The target is a bacterial RidA family protein.

Target sequence: MGAQTQAVMRNIEVALKAVSAGWGDVVRRTIYTLHPTEFEVITAAIESVWGSQEHPAQTIIGVTGLAVSGLLIEIDVTAAVTRLVM

Starting nanobody, numbered sequentially along the chain: QVQLVESGGGLVQTGGSLRLSCAASGRLSKNFAIGWFRQAPGKEREFVSSILWSWNMLFYANSVKGRFTISRDNAKNTVYLQMNSLKAEDTAVYYCAAVEVSSSGILEPEDYDYWGQGTQVTVSS

Structure prediction before any mutation:
């Protein structure tokens, strides 16, 4: 659980950087997982990548399966951005 | 290689709603961003919303957050912009745009390679 959650968060970070956005622009996380009761492990792994930034609105949803065999967790994000002048 | 056609613009009263559609034809790669820009008279084209196709990651300008919702229909290769609680300042020509995402951004018009013709949205009080 922890290692997969960290990997998902690093992949999200890569996508945010590719579009000149950051963690501070994220307003919602939606977490889909086979094991929602492992919330403490999931939260610690998120914090290890996210850091001490203010956390957005979050929903954790237990699911019976994910599209890839062996996948335990998927995390989607919604960001809100301000156009920078200059 | 990619063609974009916007539809759904029109005249609406303040507080009303419209749904814009952007139909894409041609090859879309896994790493495409498809988004909406708008241009009001006398202003530069500004970012409204975008979706990163492979990541299913949604982006909104702060000025439209909570009022506009971007979504997609994979079967139709179509992106939607649901615009609610419309204000006079939302009056603009709305453009659909697309780009294969690289290390460049997606928030500026210069980041996008493919453009639709635009659809007029007019919000009257």
């Amino acid at each position: 659980m922890g290692a997969q959650t960290q990997a998902v968060m690093r992949n999200i970070e890569v996508a945010l950087k590719a579009v000149s956005a950051g963690w501070g622009d994220v307003v919602r996380r939606t977490i889909y997982t086979l094991h929602p009761t492992e919330f403490e492990v999931i939260t610690a792994a998120i914090e290890s990548v996210w850091g001490s930034q203010e956390h957005p609105a979050q929903t954790i949803i237990g699911v019976t399966g994910l599209a890839v065999s062996g996948l335990l967790i998927e995390i989607d994000v919604t960001a809100a951005v301000t156009r920078l002048v200059m | 290689q990619v063609q974009l056609v916007e539809s759904g613009g029109g005249l609406v009263q303040t507080g009303g709603s419209l749904r814009l559609s952007c139909a894409a034809s041609g090859r879309l790669s896994k790493n495409f961003a498809i988004g909406w820009f708008r241009q009001a008279p006398g202003k530069e084209r500004e970012f409204v919303s975008s979706i990163l196709w492979s990541w299913n990651m949604l982006f909104y300008a702060n000025s439209v957050k909570g009022r506009f919702t971007i979504s997609r229909d994979n079967a139709k290769n179509t992106v939607y912009l649901q615009m609610n609680s419309l204000k006079a300042e939302d009056t603009a020509v709305y453009y659909c745009a697309a780009v294969e995402v690289s290390s460049s951004g997606i928030l500026e018009p210069e980041d996008y390679d493919y453009w639709g013709q635009g659809t007029q949205v007019t919000v009257s009080s």

All structures and binding changes described here are computed predictions, and none has been measured at the bench.

With Phe59 changed to Gly in the nanobody's CDR2, predicted affinity for the target falls. The phenyl ring lies against target Leu16, Val19 and Ala79, bridging a helix and a strand, and without it the binder cannot be placed reliably. Glycine presumably leaves that hydrophobic patch uncovered, so the starting design remains the parent sequence.

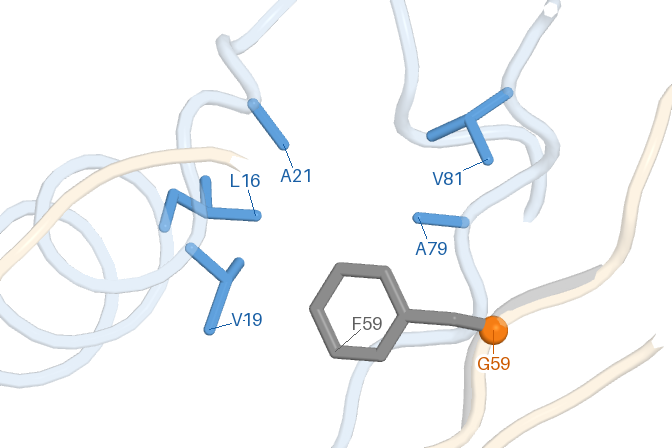
Phe59 to Gly, overlaid on the parent's pose near target Leu16, Val19 and Ala79, with the old side chain gray, the new residue orange and the target blue. Only one of the repeated predictions is pictured each time, with dashes for its possible hydrogen bonds; the text counts only contacts that most of the models share.

Should Ser103 to Trp and Ile106 to Met be adopted together in CDR3, the target is expected to be held more weakly. In the parent, Ser103 grazes target Ala18 and Ile106 rests on target Val19. The variant has no dependable docking, and we cannot tell which change is responsible. Both are dropped.

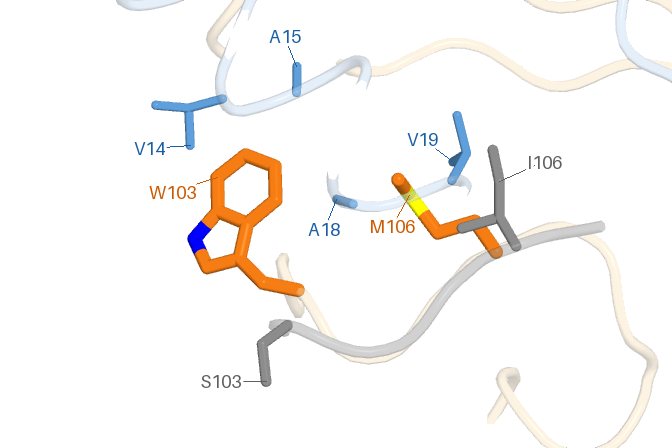
Ser103 to Trp and Ile106 to Met, near target Ala15, Ala18 and Val19.

Predicted affinity after Ser103 to Asn alone stands about level with that of the parent sequence. Asparagine brushes target Ser20 as well as Ala18, but both contacts are marginal, as suits a polar residue at the rim. Serine stays.

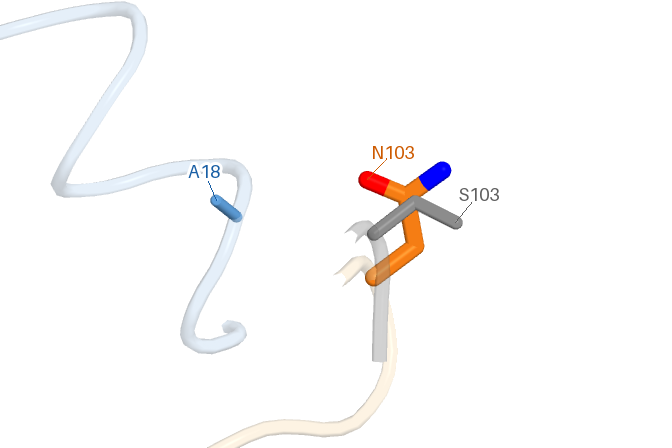
Ser103 to Asn, beside target Ala18.

Following Phe59 to Tyr, the modelled complex shows impaired binding, and the binder's position becomes uncertain. The only addition is a hydroxyl, but the ring sits among target Leu16, Val19 and Ala79, where burying a polar group is probably costly. Phenylalanine is kept.

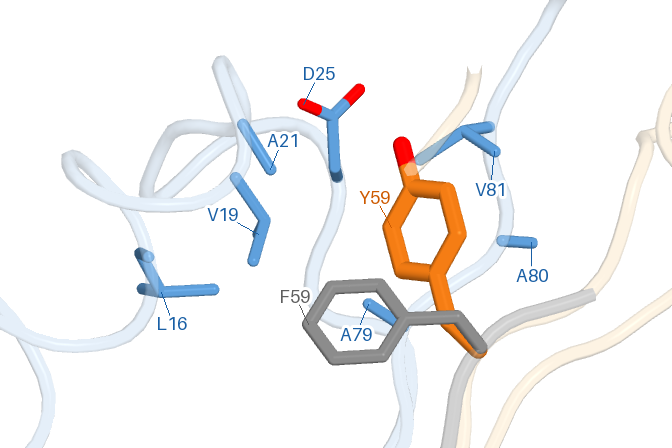
Phe59 to Tyr, overlaid on the parent's pose near target Leu16, Val19 and Ala79.

The Ile106 to Trp mutant looks like an improvement in predicted binding. Isoleucine reaches only target Val19, whereas the indole spreads over Ala15, Ala18 and Val19. The short alanine side chains plausibly leave a shallow surface on the helix that suits a broad, flat ring. Binder Leu107 also picks up target Val19, while binder Leu52 loses it. Trp106 enters the parent sequence.

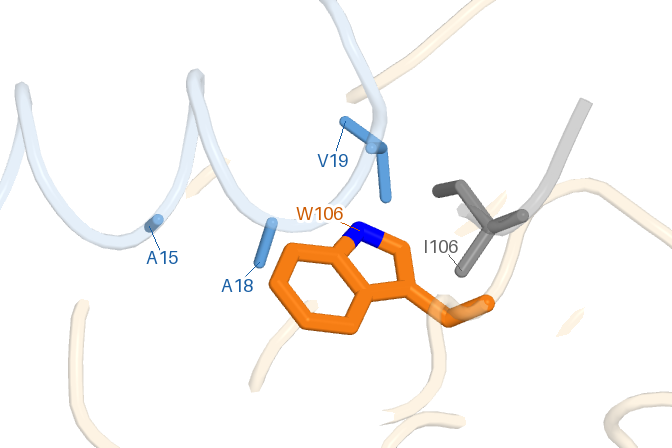
Ile106 to Trp, with target Ala15, Ala18 and Val19.

Judged against this new parent, Leu52 to Phe with Leu58 to Phe confers diminished predicted binding. In CDR2, Leu52 just reaches target Ala15, while Leu58 leans on target Thr78 and makes backbone hydrogen bonds to Val77 and Ala79. No convincing arrangement emerges for the double mutant. Either ring might crowd its surroundings, and neither is retained.

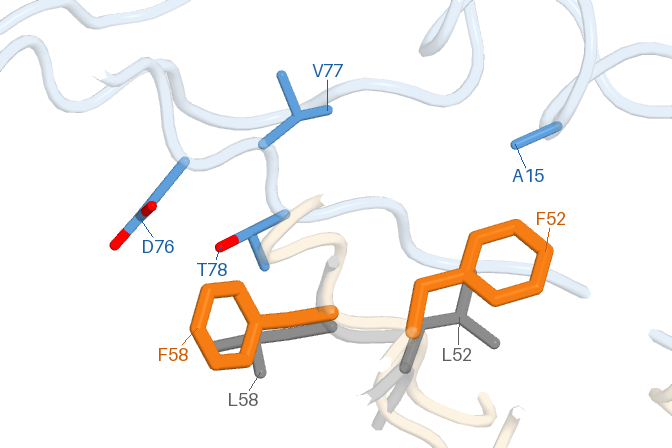
Leu52 to Phe and Leu58 to Phe, near target Ala15, Asp76, Val77 and Thr78.

With Met57 changed to Phe in CDR2, the computed affinity drops. Methionine fits between helix and strand, touching target Ile12, Ala15, Leu16 and Val77; phenylalanine keeps only Ile12 and Ala15. Binder Phe59 also loses target Leu16, although binder Gly105 gains a backbone hydrogen bond to target Ala18. A rigid ring seems unable to follow the groove as methionine does, so Met57 stays.

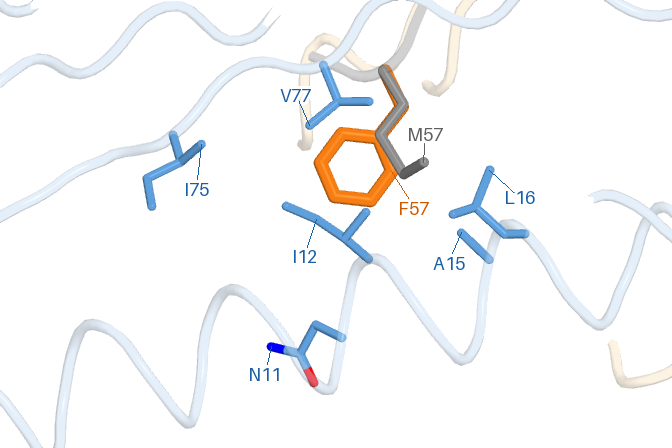
Met57 to Phe, with target Ile12, Ala15, Leu16 and Val77.

Should Leu58 to Tyr and Glu108 to Asp be adopted, the target is predicted to be held more tightly. Tyr58 preserves the backbone bonds to target Val77 and Ala79, and its side chain lies against Asp76 where leucine lay against Thr78. In CDR3, the shorter Asp108 gives up the salt bridge to target Arg83, and binder Met57 loses target Val77. These contacts do not readily explain the gain, and neither change can claim it alone. Both join the parent sequence.

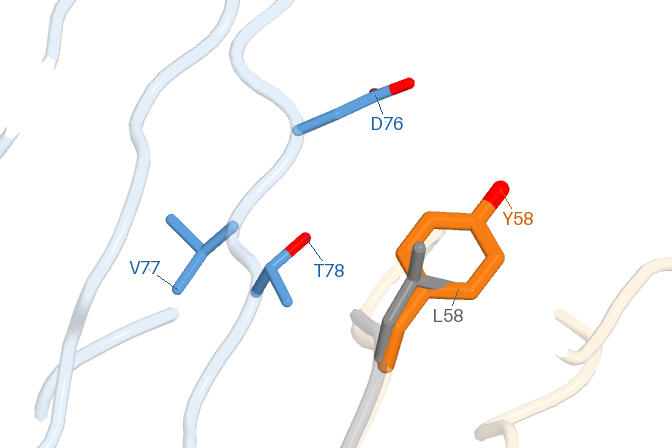
Leu58 to Tyr, with target Asp76, Val77 and Thr78.

Predicted affinity after Leu107 to Lys stands far below the parent's. This CDR3 leucine spans target Val19 and Val81, and the lysine variant finds no well-defined position on the target. A charge between two valines, with target Arg83 nearby, is probably hard to accommodate. Leucine remains.

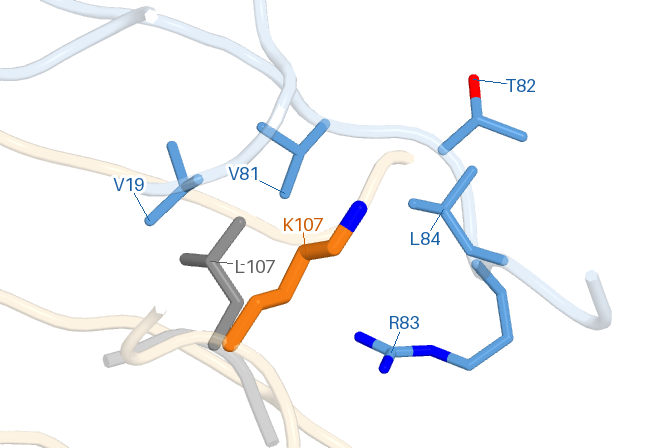
Leu107 to Lys, near target Val19, Val81 and Arg83.

Following the reversal of Trp106 to Ile, the complex shows weaker computed binding. Coverage of the target helix shrinks from Ala15, Ala18 and Val19 to Val19 alone. Binder Leu107 also lets go of target Val19, and binder Asn62 of target Ala80. The broad ring appears to matter in this background too, and it is kept.

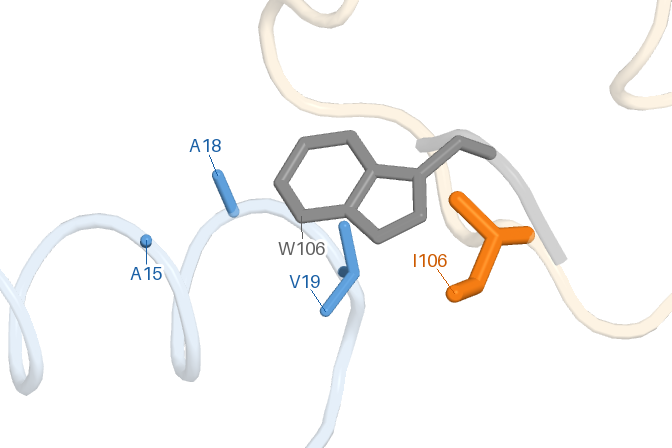
Trp106 to Ile, with target Ala15, Ala18 and Val19.

The Asp108 to Ser mutant looks like a step backward in predicted affinity. Neither residue makes a persistent contact with the target, so the contacts offer no explanation. A longer-range attraction to target Arg83 is possible, but that is conjecture. Aspartate stays.

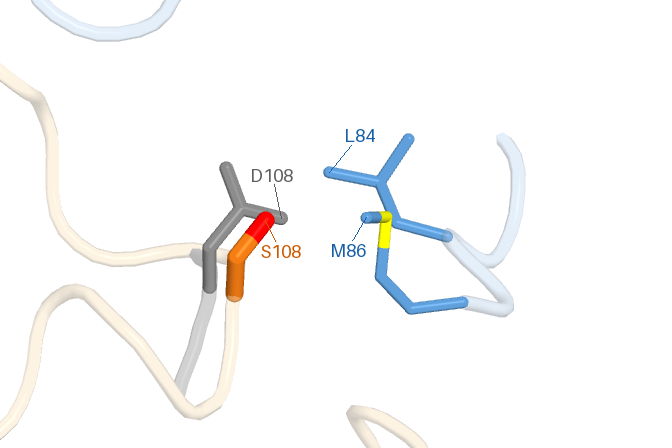
Asp108 to Ser, near target Leu84 and Met86.

Judged against the parent sequence, Met57 to Tyr confers greatly diminished binding in the model. Methionine here nestles against target Ile12, Ala15 and Leu16, and with tyrosine the docking can no longer be trusted. As with phenylalanine, the ring is probably the wrong shape, and a hydroxyl in a nonpolar groove may compound the problem. The parent is unchanged.

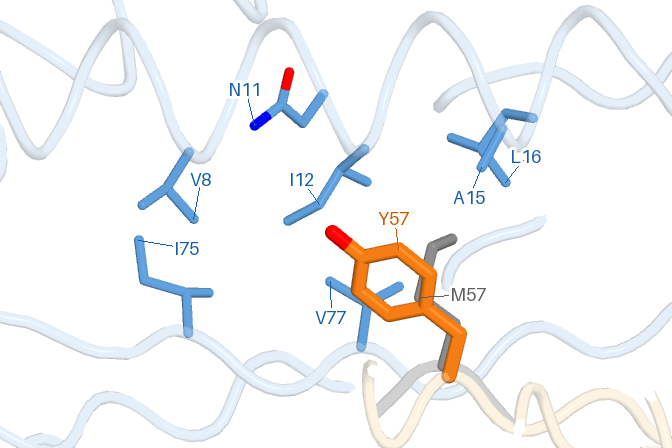
Met57 to Tyr, overlaid on the parent's pose near target Ile12, Ala15, Leu16 and Val77.

With Asn56 changed to Lys in CDR2 and Asp108 to Leu, predicted affinity declines. Asn56 hydrogen bonds to target Glu74 and lies against Asp76. Lysine contacts both, forming a salt bridge to Glu74 and a backbone bond to Val77, while Leu108, like the aspartate, holds no steady contact. The contacts alone would suggest a gain. Losing Asp108 may be the cost, as in the serine round, but the effects are not separated. Neither change is kept.

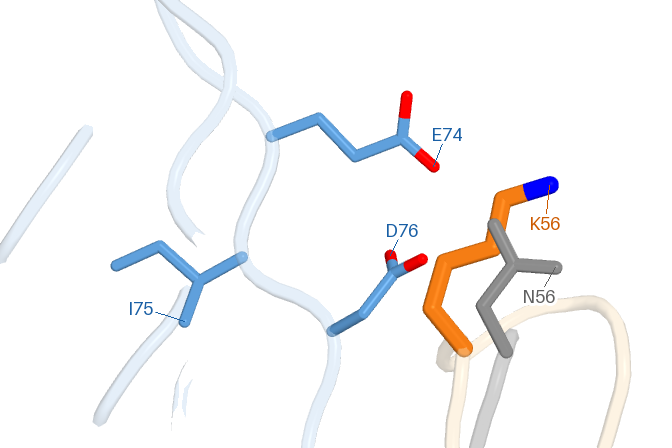
Asn56 to Lys, with target Glu74, Ile75 and Asp76.

Should Trp106 to Tyr be adopted, the modelled hold on the target loosens. Tyrosine still covers target Ala18 and Val19, but trades packing against Ala15 for a hydrogen bond to its backbone. Binder Met57 regains target Val77, and binder Gly105 forms a backbone bond to target Ala18. These additions apparently do not replace the indole's larger nonpolar face, so tryptophan stays.

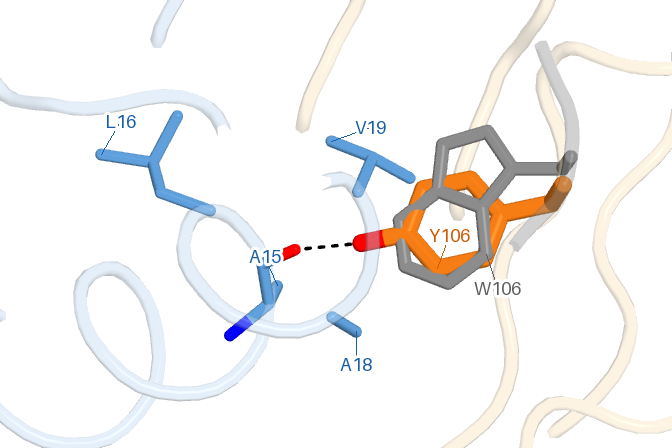
Trp106 to Tyr, with target Ala15, Ala18 and Val19.

Computed affinity after Leu107 to Pro stands far beneath that of the parent sequence, and the binder has no credible placement. Proline probably cannot span target Val19 and Val81 as leucine does, and it may also distort CDR3. Together with lysine, this points to a need for both reach and nonpolar character. Leu107 is retained.

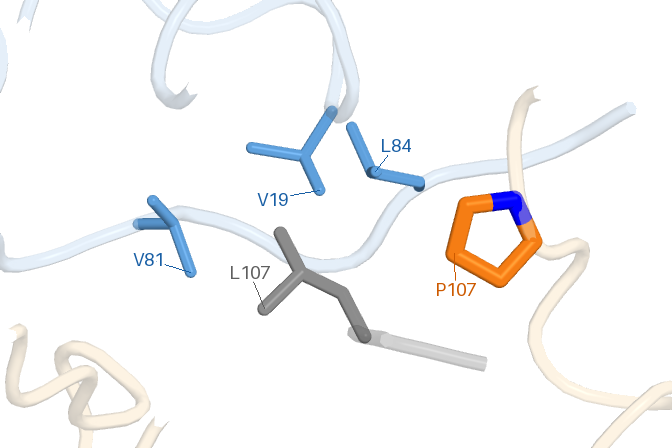
Leu107 to Pro, overlaid on the parent's pose near target Val19 and Val81.

Following Trp55 to Pro in CDR2, the complex shows greatly improved predicted binding. Tryptophan rests on target Ala15, whereas proline sits against Asn11 and Ile12, a turn earlier on the helix. Binder Asn56 switches its hydrogen bond from target Glu74 to Asp76, and binder Met57 recovers target Val77. My reading is that a compact, rigid residue lets the loop seat more snugly. Pro55 goes into the parent sequence.

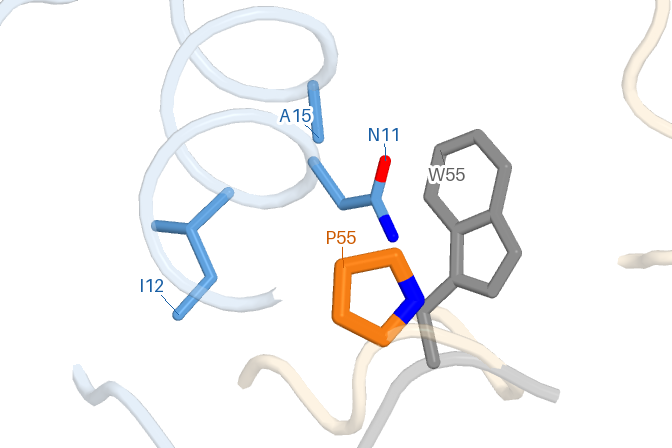
Trp55 to Pro, with target Asn11, Ile12 and Ala15.

The mutant combining Phe59 to Trp and Leu107 to Glu looks like a large step backward in predicted binding. Trp59 adds target Leu16, Ala21 and Val81 to the Val19 and Ala79 that phenylalanine touches. Glu107, however, keeps only target Val19, giving up Val81 and Arg83, and binder Phe47 also loses target Val81. A charge at 107 is suspect after the lysine result, though the larger ring could contribute by crowding. Both are discarded.

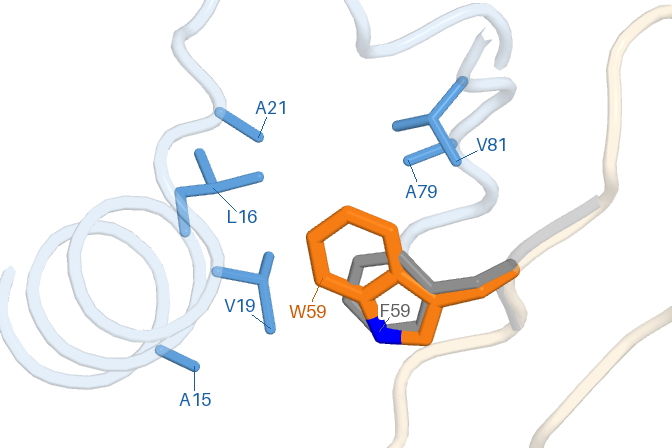
Phe59 to Trp, with target Leu16, Val19, Ala21, Ala79 and Val81.

Judged against the parent, Leu52 to Gly confers much weaker computed binding. Leucine only skims target Ala15, glycine makes no lasting contact, and binder Phe59 even regains target Leu16. So little direct contact hardly explains so large a loss; Leu52 may instead brace the binding loops from within. It stays.

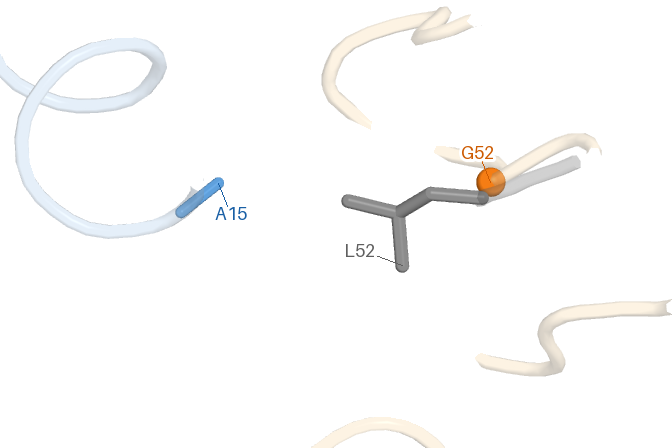
Leu52 to Gly, beside target Ala15.

With Pro55 changed to Ile and Phe59 to Asp, predicted affinity falls steeply, and the docking is unresolved. The parent's proline meets target Asn11 and Ile12, and its phenylalanine covers Val19 and Ala79. A carboxylate on that nonpolar patch is a likely liability, but the loss of proline cannot be judged separately. Neither is carried forward.

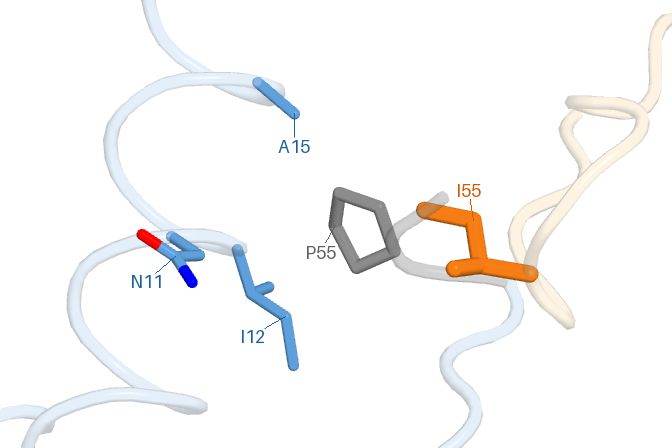
Pro55 to Ile, overlaid on the parent's pose near target Asn11, Ile12 and Ala15.

The best design overall is therefore the parent established by Trp55 to Pro, which also carries Leu58 to Tyr, Ile106 to Trp and Glu108 to Asp. It is predicted to bind far better than the start, with a confidently modelled interface. In this final model, binder Tyr58 lies against target Thr78 and binder Asp108 does form a salt bridge with target Arg83, so those contacts vary between models.

Final sequence: QVQLVESGGGLVQTGGSLRLSCAASGRLSKNFAIGWFRQAPGKEREFVSSILWSPNMYFYANSVKGRFTISRDNAKNTVYLQMNSLKAEDTAVYYCAAVEVSSSGWLDPEDYDYWGQGTQVTVSS

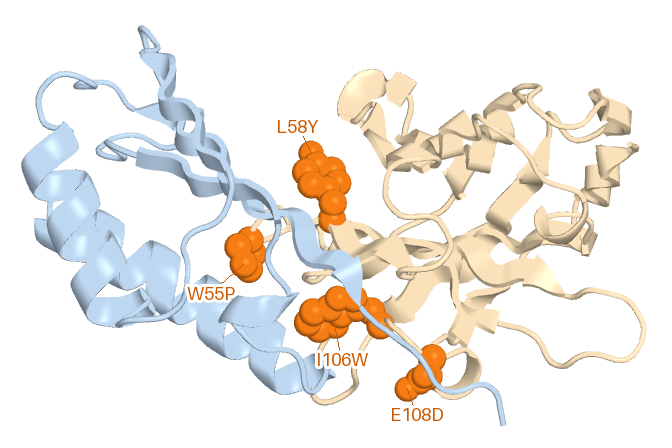
The whole final complex, with the target pale blue, the binder pale orange and the side chains that differ from the start as orange spheres.

The predictions favor a binder that pairs with the target's strand while covering the nonpolar face of the neighboring helix. Binder residues 56, 58, 60 and 62 make backbone hydrogen bonds along target Val77, Ala79 and Val81, with framework Phe47 and Lys65 adding side-chain packing. The preferred side chains are a compact proline at 55 against target Asn11 and Ile12, a flexible methionine at 57 between helix and strand, phenylalanine at 59 over target Val19 and Ala79, a broad tryptophan at 106 across target Ala15, Ala18 and Val19, and leucine at 107 spanning target Val19 and Val81. Leu52 is worth keeping despite its slight contact, as is Asp108 near target Arg83, while Tyr58 is supported only in combination with Asp108.

The predictions disfavor aromatic rings at binder position 57, a hydroxyl on the ring at 59, glycine at 52 or 59, smaller side chains at 106, and charge or proline at 107. Extra hydrogen bonds or salt bridges do not ensure a gain here, and what the models reward most consistently is a close nonpolar fit against the helix.